Engineer: The target is a macrophage migration inhibitory factor family protein from Marinomonas: MFRIRVRGLPFEDLEFLSERLIRKLASLTDLPASLFTLEYEKSIYLSVAGASSGFPYFEISWLNSSPQLKPKIATSIEELVRTAVEPQQEIVVVFHDIDEQNYFKNGKHV

The starting nanobody, numbered sequentially, is: QVQLVESGGGLVQVGGSLRLSCVVSGSISSNSAYGWYRQAPGKRREMVADIFADGDADYAGSVKGRFTISRDNAKKTSYLQMNNVKPEDTGVYYCRLLNRGTYWGQGTQVTVSS

This is the structural model for those sequences.
């Protein structure tokens, strides 16, 4: 299980990049692409001046993660997303490691 | 300043062919990507095809086998070759460039007549 939740990027931009993003990450992790899910989340960012555009924010929930791959995954996401955003735009990637004891599918452990 | 200009639209008979061009003015990065989209009256704009700098291309299911996207990096141009066109291919076709930011062209009308 490799779940990617994305905020702060327009749907059309994420849709455009989605297949290439999944293929790249599957290759880096040596996992089948079927283990990857990509979710678009619409969100409103707030600041002292009211609503703001926010920034691309990627949350990765990764079952039995390989910590040594995290820098390469984060760099690959940045490189691909950068094609769609301004040079100064922040792009944030956060990892949530999932232990298999905390992961149930259809009521059972994997 | 990056600008995109589409051309090649017009009237085409069912089963015919048409080639759209999208010419980019200004700086273009080596990892840029082009997309072609279309919008029929009363419908949402939909993806038709895209192509990345390495030549990797993807297509909407409705156009696979009939349309071909290509790019000529020396001319800063993307092409959409439309073959065996159908009435449902009618719409305004837009070029999109991902080049450290997102850029759209003005659109070119394609009308498929029976």
């Amino acid at each position: 299980m490799f779940r990617i939740r994305v905020r702060g990027l327009p749907f059309e931009d994420l849709e455009f990049l989605s297949e290439r993003l999944i293929r790249k990450l599957a290759s880096l992790t040596d996992l089948p692409a079927s283990l990857f899910t990509l979710e678009y989340e619409k969100s409103i960012y707030l600041s002292v001046a009211g609503a703001s555009s926010g920034f691309p924010y990627f949350e990765i929930s990764w079952l039995n993660s390989s910590p040594q791959l995290k820098p390469k995954i984060a760099t690959s996401i940045e490189e691909l997303v950068r094609t769609a955003v301004e040079p100064q735009q922040e792009i944030v990637v956060v990892f949530h490691d999932i232990d298999e004891q905390n992961y149930f599918k259809n009521g059972k452990h994997v | 300043q990056v600008q995109l200009v589409e051309s090649g639209g017009g009237l085409v008979q069912v089963g015919g062919s048409l080639r759209l061009s999208c010419v980019v003015s200004g700086s273009i990065s080596s990892n840029s990507a082009y997309g072609w989209y279309r919008q029929a009256p009363g419908k949402r704009r939909e993806m038709v095809a895209d192509i990345f700098a390495d030549g990797d291309a993807d297509y909407a299911g409705s156009v696979k086998g009939r349309f071909t996207i290509s790019r000529d990096n020396a001319k800063k141009t993307s092409y959409l070759q439309m073959n065996n066109v159908k009435p449902e291919d009618t719409g305004v076709y837009y070029c999109r460039l991902l080049n450290r930011g997102t850029y759209w062209g003005q659109g070119t009308q394609v009308t498929v007549s029976s």

Analyst: All structures and effects here are computed, not measured, with each effect drawn from comparing predicted interfaces.

Engineer: With the starting design as the reference, what do p.Gly35Phe in CDR1 and p.Asp58Tyr in CDR2 do?

Analyst: They give a large predicted loss. Gly35 grazes the target's Phe16, and Asp58 lies near the like-charged Glu19. The candidate has no reliable pose, but crowding by the new rings could outweigh any relief from repulsion.

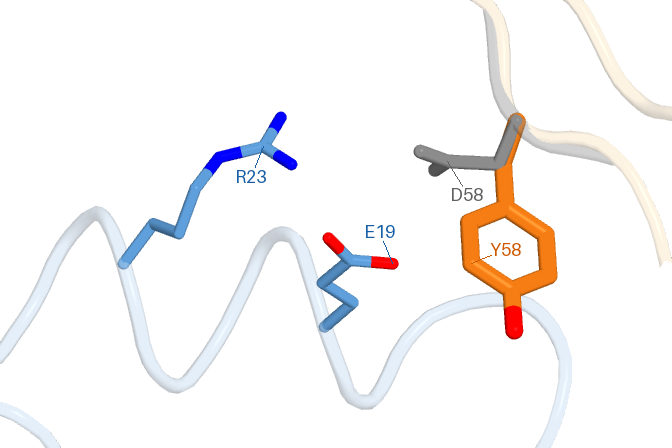
p.Asp58Tyr overlaid on the reference pose near Glu19 and Arg23, with the old side chain gray, the new orange and target residues blue. The close-ups each come from a single predicted structure, whose polar contacts are dashed; the description keeps to bonds found in a majority of the models.

Engineer: What about p.Asn31Ile in CDR1 with p.Asn99Ser in CDR3?

Analyst: A predicted loss. Asn31 rests against the target's Thr83, and Asn99 hydrogen-bonds to it backbone to backbone. Serine could keep that bond, but the candidate's placement is uncertain, leaving the cause open.

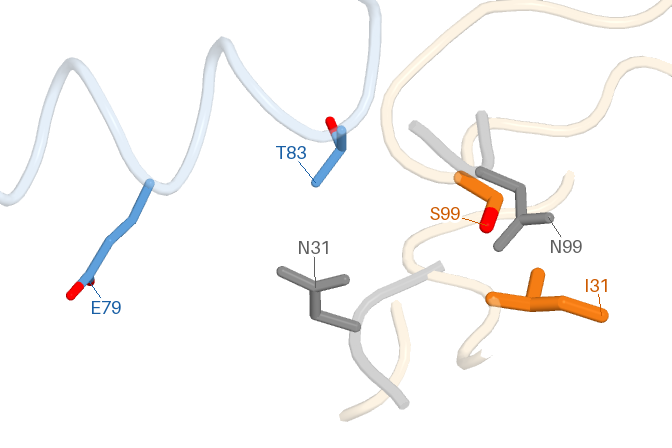
p.Asn31Ile and p.Asn99Ser overlaid on the reference pose near target Glu79 and Thr83.

Engineer: And p.Leu98Phe with p.Asn99Leu, both in CDR3?

Analyst: The predicted loss is large. Leu98 nestles among the target's Phe16, Leu17, Thr83 and Ala84, where a rigid ring may fit poorly. Without a dependable pose, I can't separate that from the change at 99.

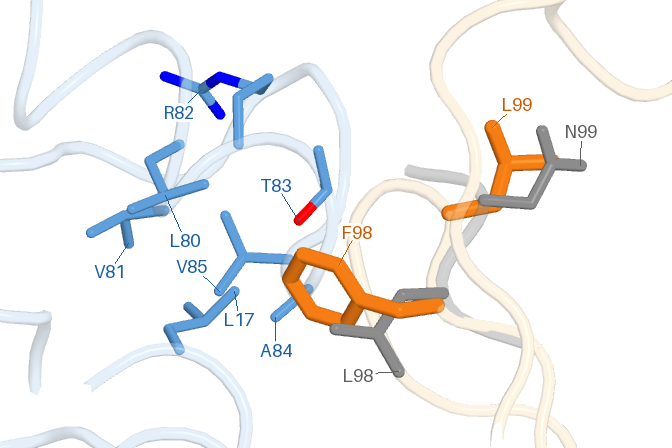
p.Leu98Phe and p.Asn99Leu overlaid on the reference pose near target Leu17 and Leu80 through Val85.

Engineer: How do p.Phe52Arg in CDR2 and p.Arg100Thr in CDR3 fare?

Analyst: They bring a large predicted loss and no trustworthy pose. Phe52 lies against the target's Phe16, Leu17 and Arg20, so arginine would put positive charge beside hydrophobic and positive groups. Threonine might also disturb Arg100's backbone bond to target Thr83 and packing against Pro87.

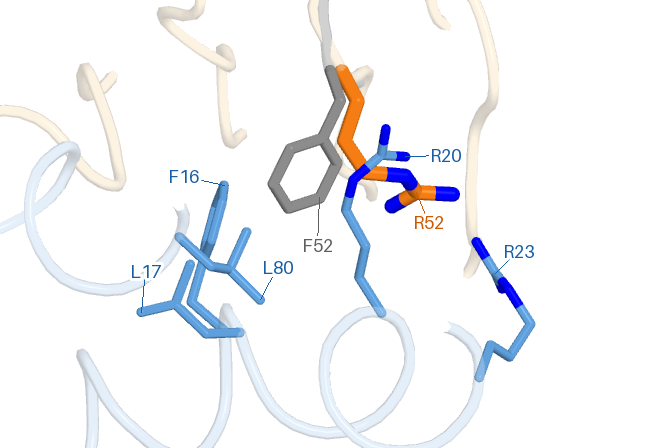
p.Phe52Arg overlaid on the reference pose near target Phe16, Leu17 and Arg20.

Engineer: Suppose p.Leu98Phe comes with p.Arg96His, also in CDR3?

Analyst: That is a large predicted loss, with the pose unresolved. Arg96 forms a salt bridge with the target's Asp13 and hydrogen-bonds to Glu12's backbone. Histidine, shorter and mostly neutral, probably can't do both, though the ring at 98 may also matter.

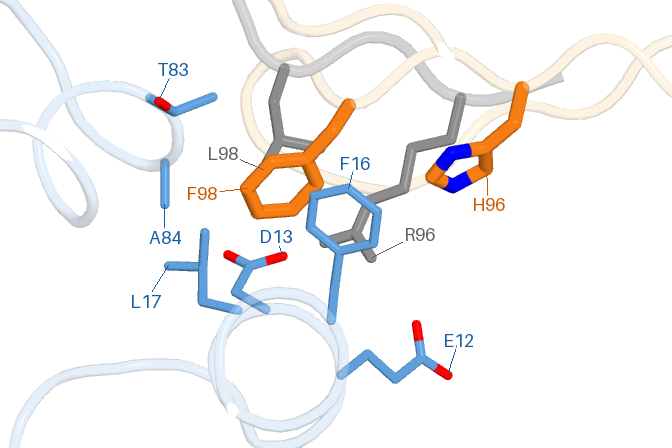
p.Leu98Phe and p.Arg96His with target Glu12, Asp13, Phe16 and Thr83.

Engineer: What follows from p.Asp56Phe in CDR2 with p.Leu98Ile?

Analyst: A large loss is predicted, with no settled pose. Phenylalanine can't replace Asp56's salt bridges to the target's Arg20 and Arg23. Isoleucine stays hydrophobic but branches nearer the backbone, which may spoil the fit.

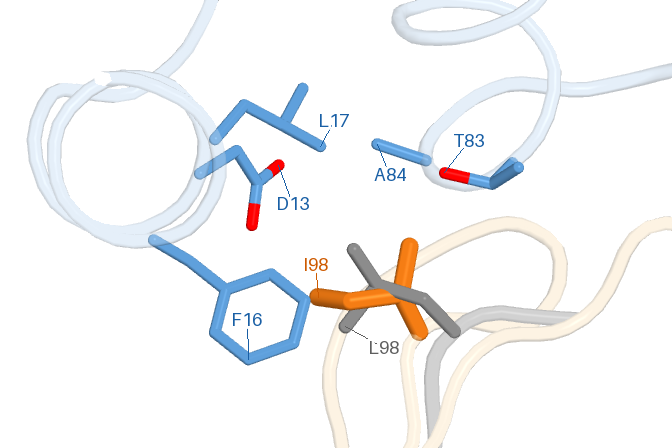
p.Leu98Ile with target Phe16, Leu17, Thr83 and Ala84.

Engineer: What about p.Asp50Asn and p.Phe52Trp, both in CDR2?

Analyst: They give a large predicted gain and enter the reference. Asn50 keeps aspartate's packing against the target's Phe16 and adds a hydrogen bond to its backbone. Trp52 retains phenylalanine's contacts and extends to Leu80 and Thr83. A neutral amide and a broader ring plausibly suit this hydrophobic patch, though their shares are unknown. In the framework, Tyr37 and Met47 now meet Phe16, and Arg45 pairs with Glu12, while the binder's Leu98 leaves Leu17.

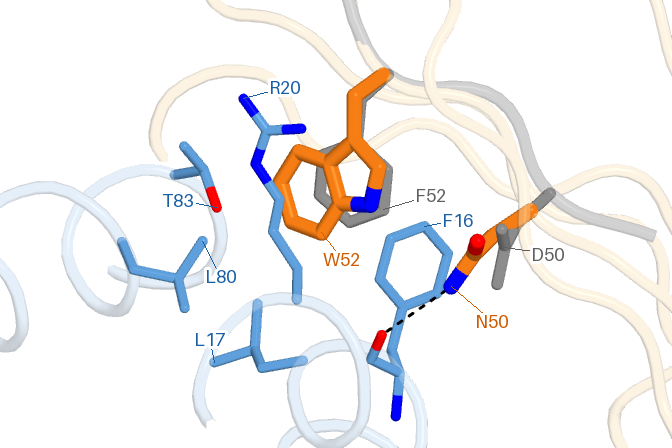
p.Phe52Trp and p.Asp50Asn with target Phe16, Leu17, Arg20, Leu80 and Thr83.

Engineer: And p.Asp54Ser in CDR2 with p.Arg96Ser?

Analyst: The pair shows a large predicted loss and can't be placed reliably. In the reference, Asp54 pairs with the target's Arg20, and Arg96 with Asp13. Serine supplies neither charge, a likely cause.

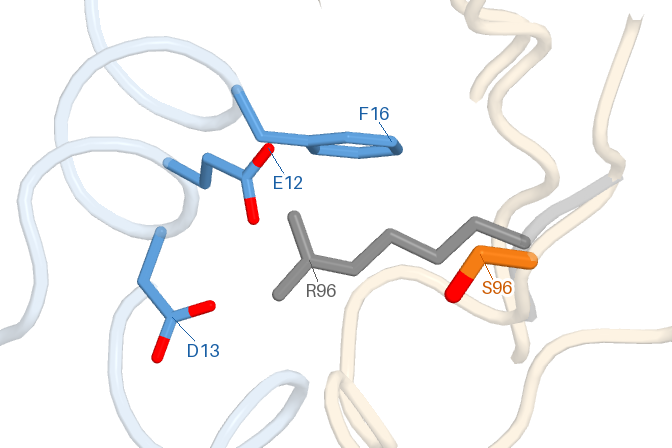
p.Arg96Ser overlaid on the reference pose near target Glu12, Asp13 and Phe16.

Engineer: How about p.Tyr34Leu in CDR1 with p.Arg96Val?

Analyst: It comes out as a predicted loss. Position 34 only brushes the target's Phe16 either way. Val96 still packs against Phe16 but gives up arginine's bonds to Glu12 and Asp13, suggesting that packing alone is insufficient here. Other contacts shift too, with the binder's Tyr37 and Met47 leaving Phe16.

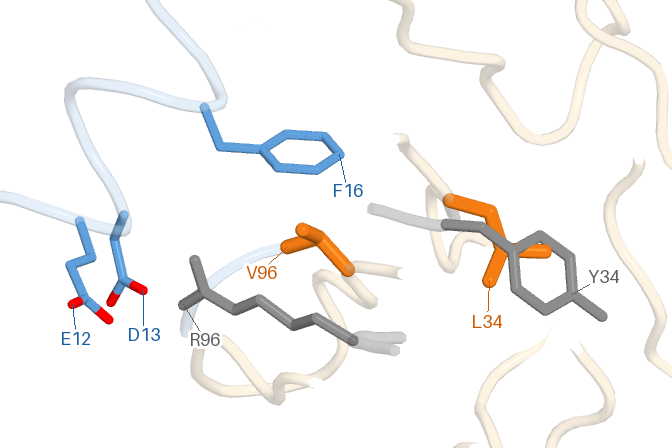
p.Arg96Val and p.Tyr34Leu with target Glu12, Asp13 and Phe16.

Engineer: What does p.Asp54Gln with p.Asp58Tyr do?

Analyst: It produces a large predicted loss, with no credible pose. Despite nearby Glu19, Asp58 in this reference forms a salt bridge with the target's Arg23, as Asp54 does with Arg20. Neutralizing both probably weakens attraction to this basic patch.

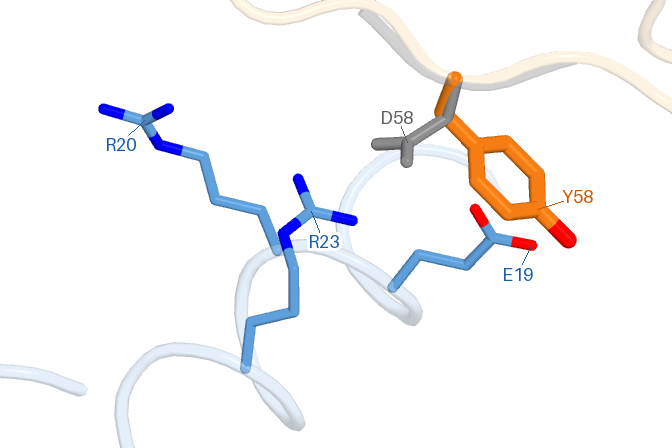
p.Asp58Tyr overlaid on the reference pose near target Glu19, Arg20 and Arg23.

Engineer: And p.Leu98Gly with p.Thr102Tyr in CDR3?

Analyst: The prediction is a large loss, with placement uncertain. Glycine removes the side chain lying against the target's Phe16, Thr83 and Ala84, and may loosen the loop. Tyrosine adds bulk where Thr102 merely skims Ala84.

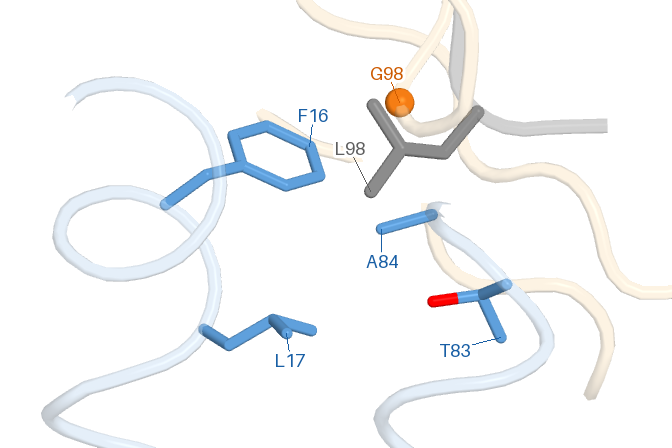
p.Leu98Gly with target Phe16, Leu17, Thr83 and Ala84.

Engineer: What comes of p.Arg96Lys with p.Arg100Asn?

Analyst: A predicted gain, so both join the reference. Lys96, still long and positive, preserves arginine's contacts with the target's Glu12, Asp13 and Phe16. Asn100 keeps those with Thr83 and Pro87 and adds a hydrogen bond to Arg82's backbone, which may help. The binder's Tyr37 also engages Glu12 and its Arg44 pairs with Glu15, though Trp52 slips off Thr83.

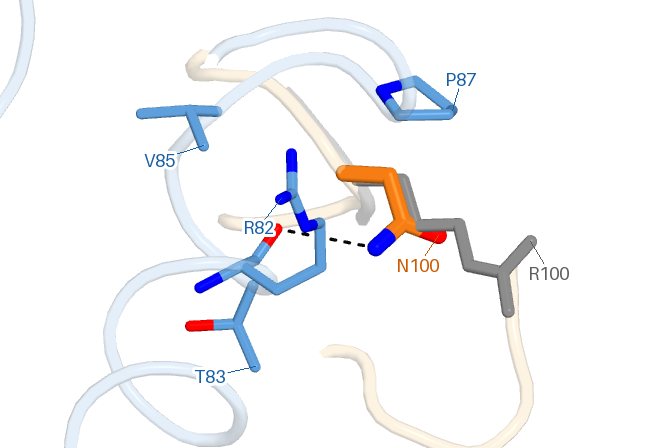
p.Arg100Asn with target Arg82, Thr83, Val85 and Pro87.

Engineer: How do p.Trp52Val and p.Leu98Gln compare?

Analyst: They amount to a large predicted loss, without a firm pose. Valine is probably too small to span the target's Phe16, Leu17, Arg20 and Leu80 as Trp52 does. Glutamine puts a polar group where Leu98 covers Phe16 and Ala84.

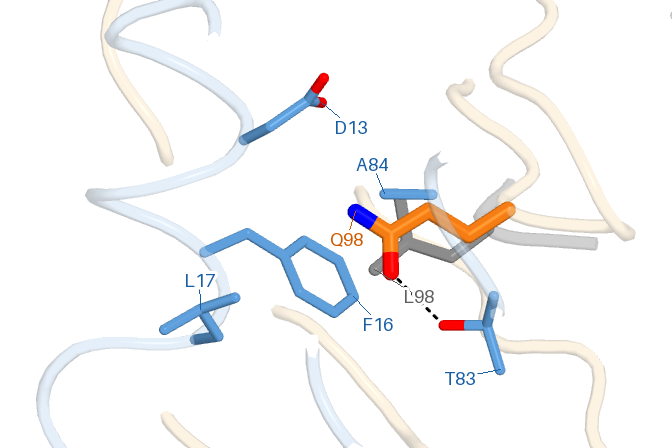
p.Leu98Gln with target Phe16, Leu17, Thr83 and Ala84.

Engineer: What about p.Asp54Trp with p.Gly101Val in CDR3?

Analyst: Here the predicted loss is large. Trp54 forfeits the salt bridge to the target's Arg20 and makes only glancing contact. Val101 loses Gly101's backbone bonds to Thr83 and Val85, perhaps because a branched residue can't take glycine's shape. The binder's Asp58 picks up Arg20, but several framework contacts disappear.

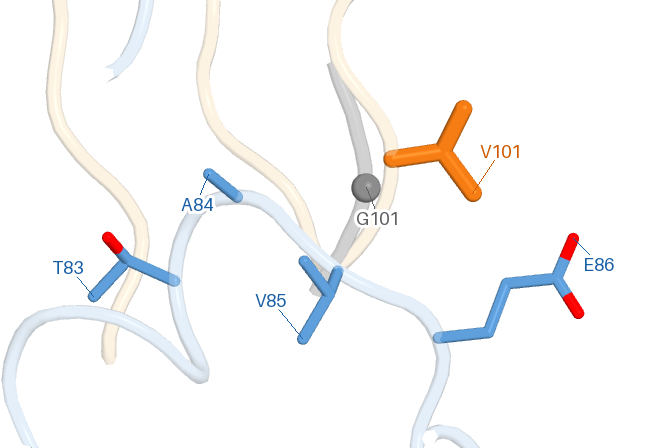
p.Gly101Val with target Thr83, Ala84, Val85 and Glu86.

Engineer: And p.Asn99Ser with p.Thr102Ser?

Analyst: These yield a predicted gain and are carried forward. Ser99 keeps the backbone bond to the target's Thr83. Ser102 hydrogen-bonds to Asp13, which threonine hardly touched, so the smaller residue may position its hydroxyl better. The binder's Lys96 adds packing against Asp13 but loses its bond to Glu12. Since p.Asn99Ser also featured in a loss, its effect alone is unknown.

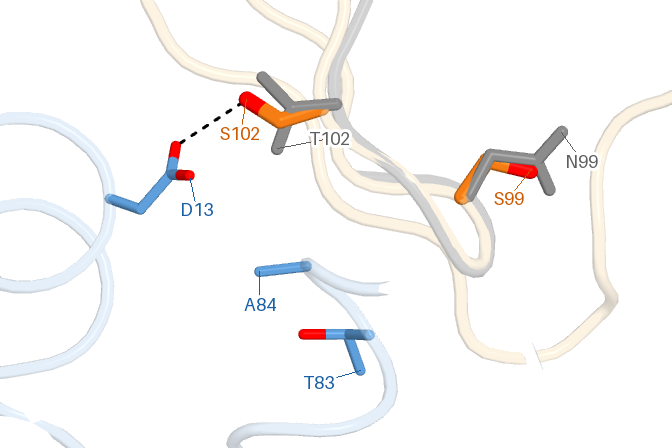
p.Thr102Ser and p.Asn99Ser with target Asp13, Thr83 and Ala84.

Engineer: What do p.Asp56Ser and p.Ser102Asn give?

Analyst: A large predicted loss. Asn102 keeps the hydrogen bond to the target's Asp13 and adds one to Ala84's backbone. Ser56, however, trades salt bridges with Arg20 and Arg23 for a hydrogen bond to Arg20. That lost charge is a plausible cause, although binder residues Arg44, Arg45 and Asn100 also shed contacts.

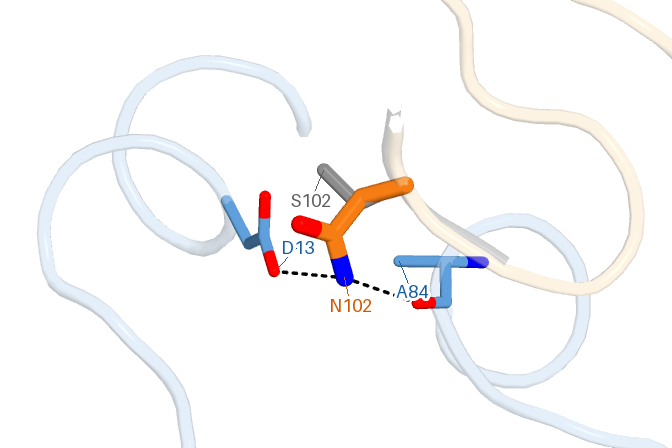
p.Ser102Asn with target Asp13 and Ala84.

Engineer: Which design is best overall?

Analyst: The reference carrying p.Asp50Asn, p.Phe52Trp, p.Arg96Lys, p.Asn99Ser, p.Arg100Asn and p.Thr102Ser, a large predicted gain over the start with a confidently modelled interface: QVQLVESGGGLVQVGGSLRLSCVVSGSISSNSAYGWYRQAPGKRREMVANIWADGDADYAGSVKGRFTISRDNAKKTSYLQMNNVKPEDTGVYYCKLLSNGSYWGQGTQVTVSS

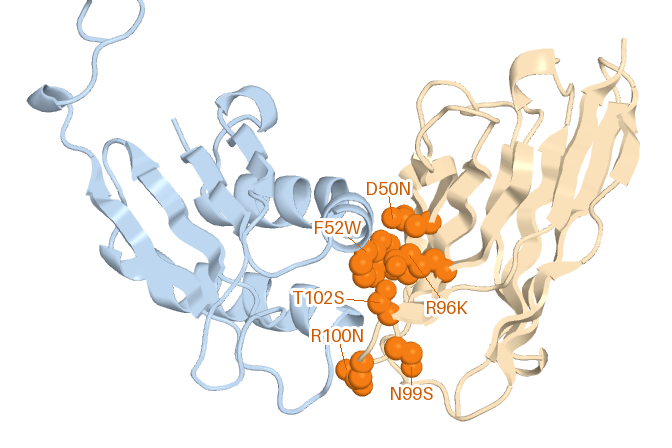
The final complex, with the target pale blue, the binder pale orange and side chains differing from the start as orange spheres.

Engineer: So what does this target want from a binder?

Analyst: The predictions favor covering the target's patch around Phe16, Leu17, Leu80 and Ala84 with a broad aromatic at binder position 52, leucine at 98 and a neutral amide at 50. They favor aspartates at 54, 56 and 58 facing Arg20 and Arg23, and a long positive side chain at 96 with a small hydroxyl at 102 facing Asp13. Binder residues 99 to 101 should keep their backbone bonds to Thr83, with asparagine at 100 and glycine at 101. Framework Tyr37, Arg44 and Arg45 extend the interface to the target's Glu12 and Glu15.

Substitutions came in pairs, so individual effects remain inferences. Still, the predictions argue against removing the charges at 54, 56, 58 or 96, replacing Leu98, putting a small or charged residue at 52, and adding bulk at Gly35 or Gly101.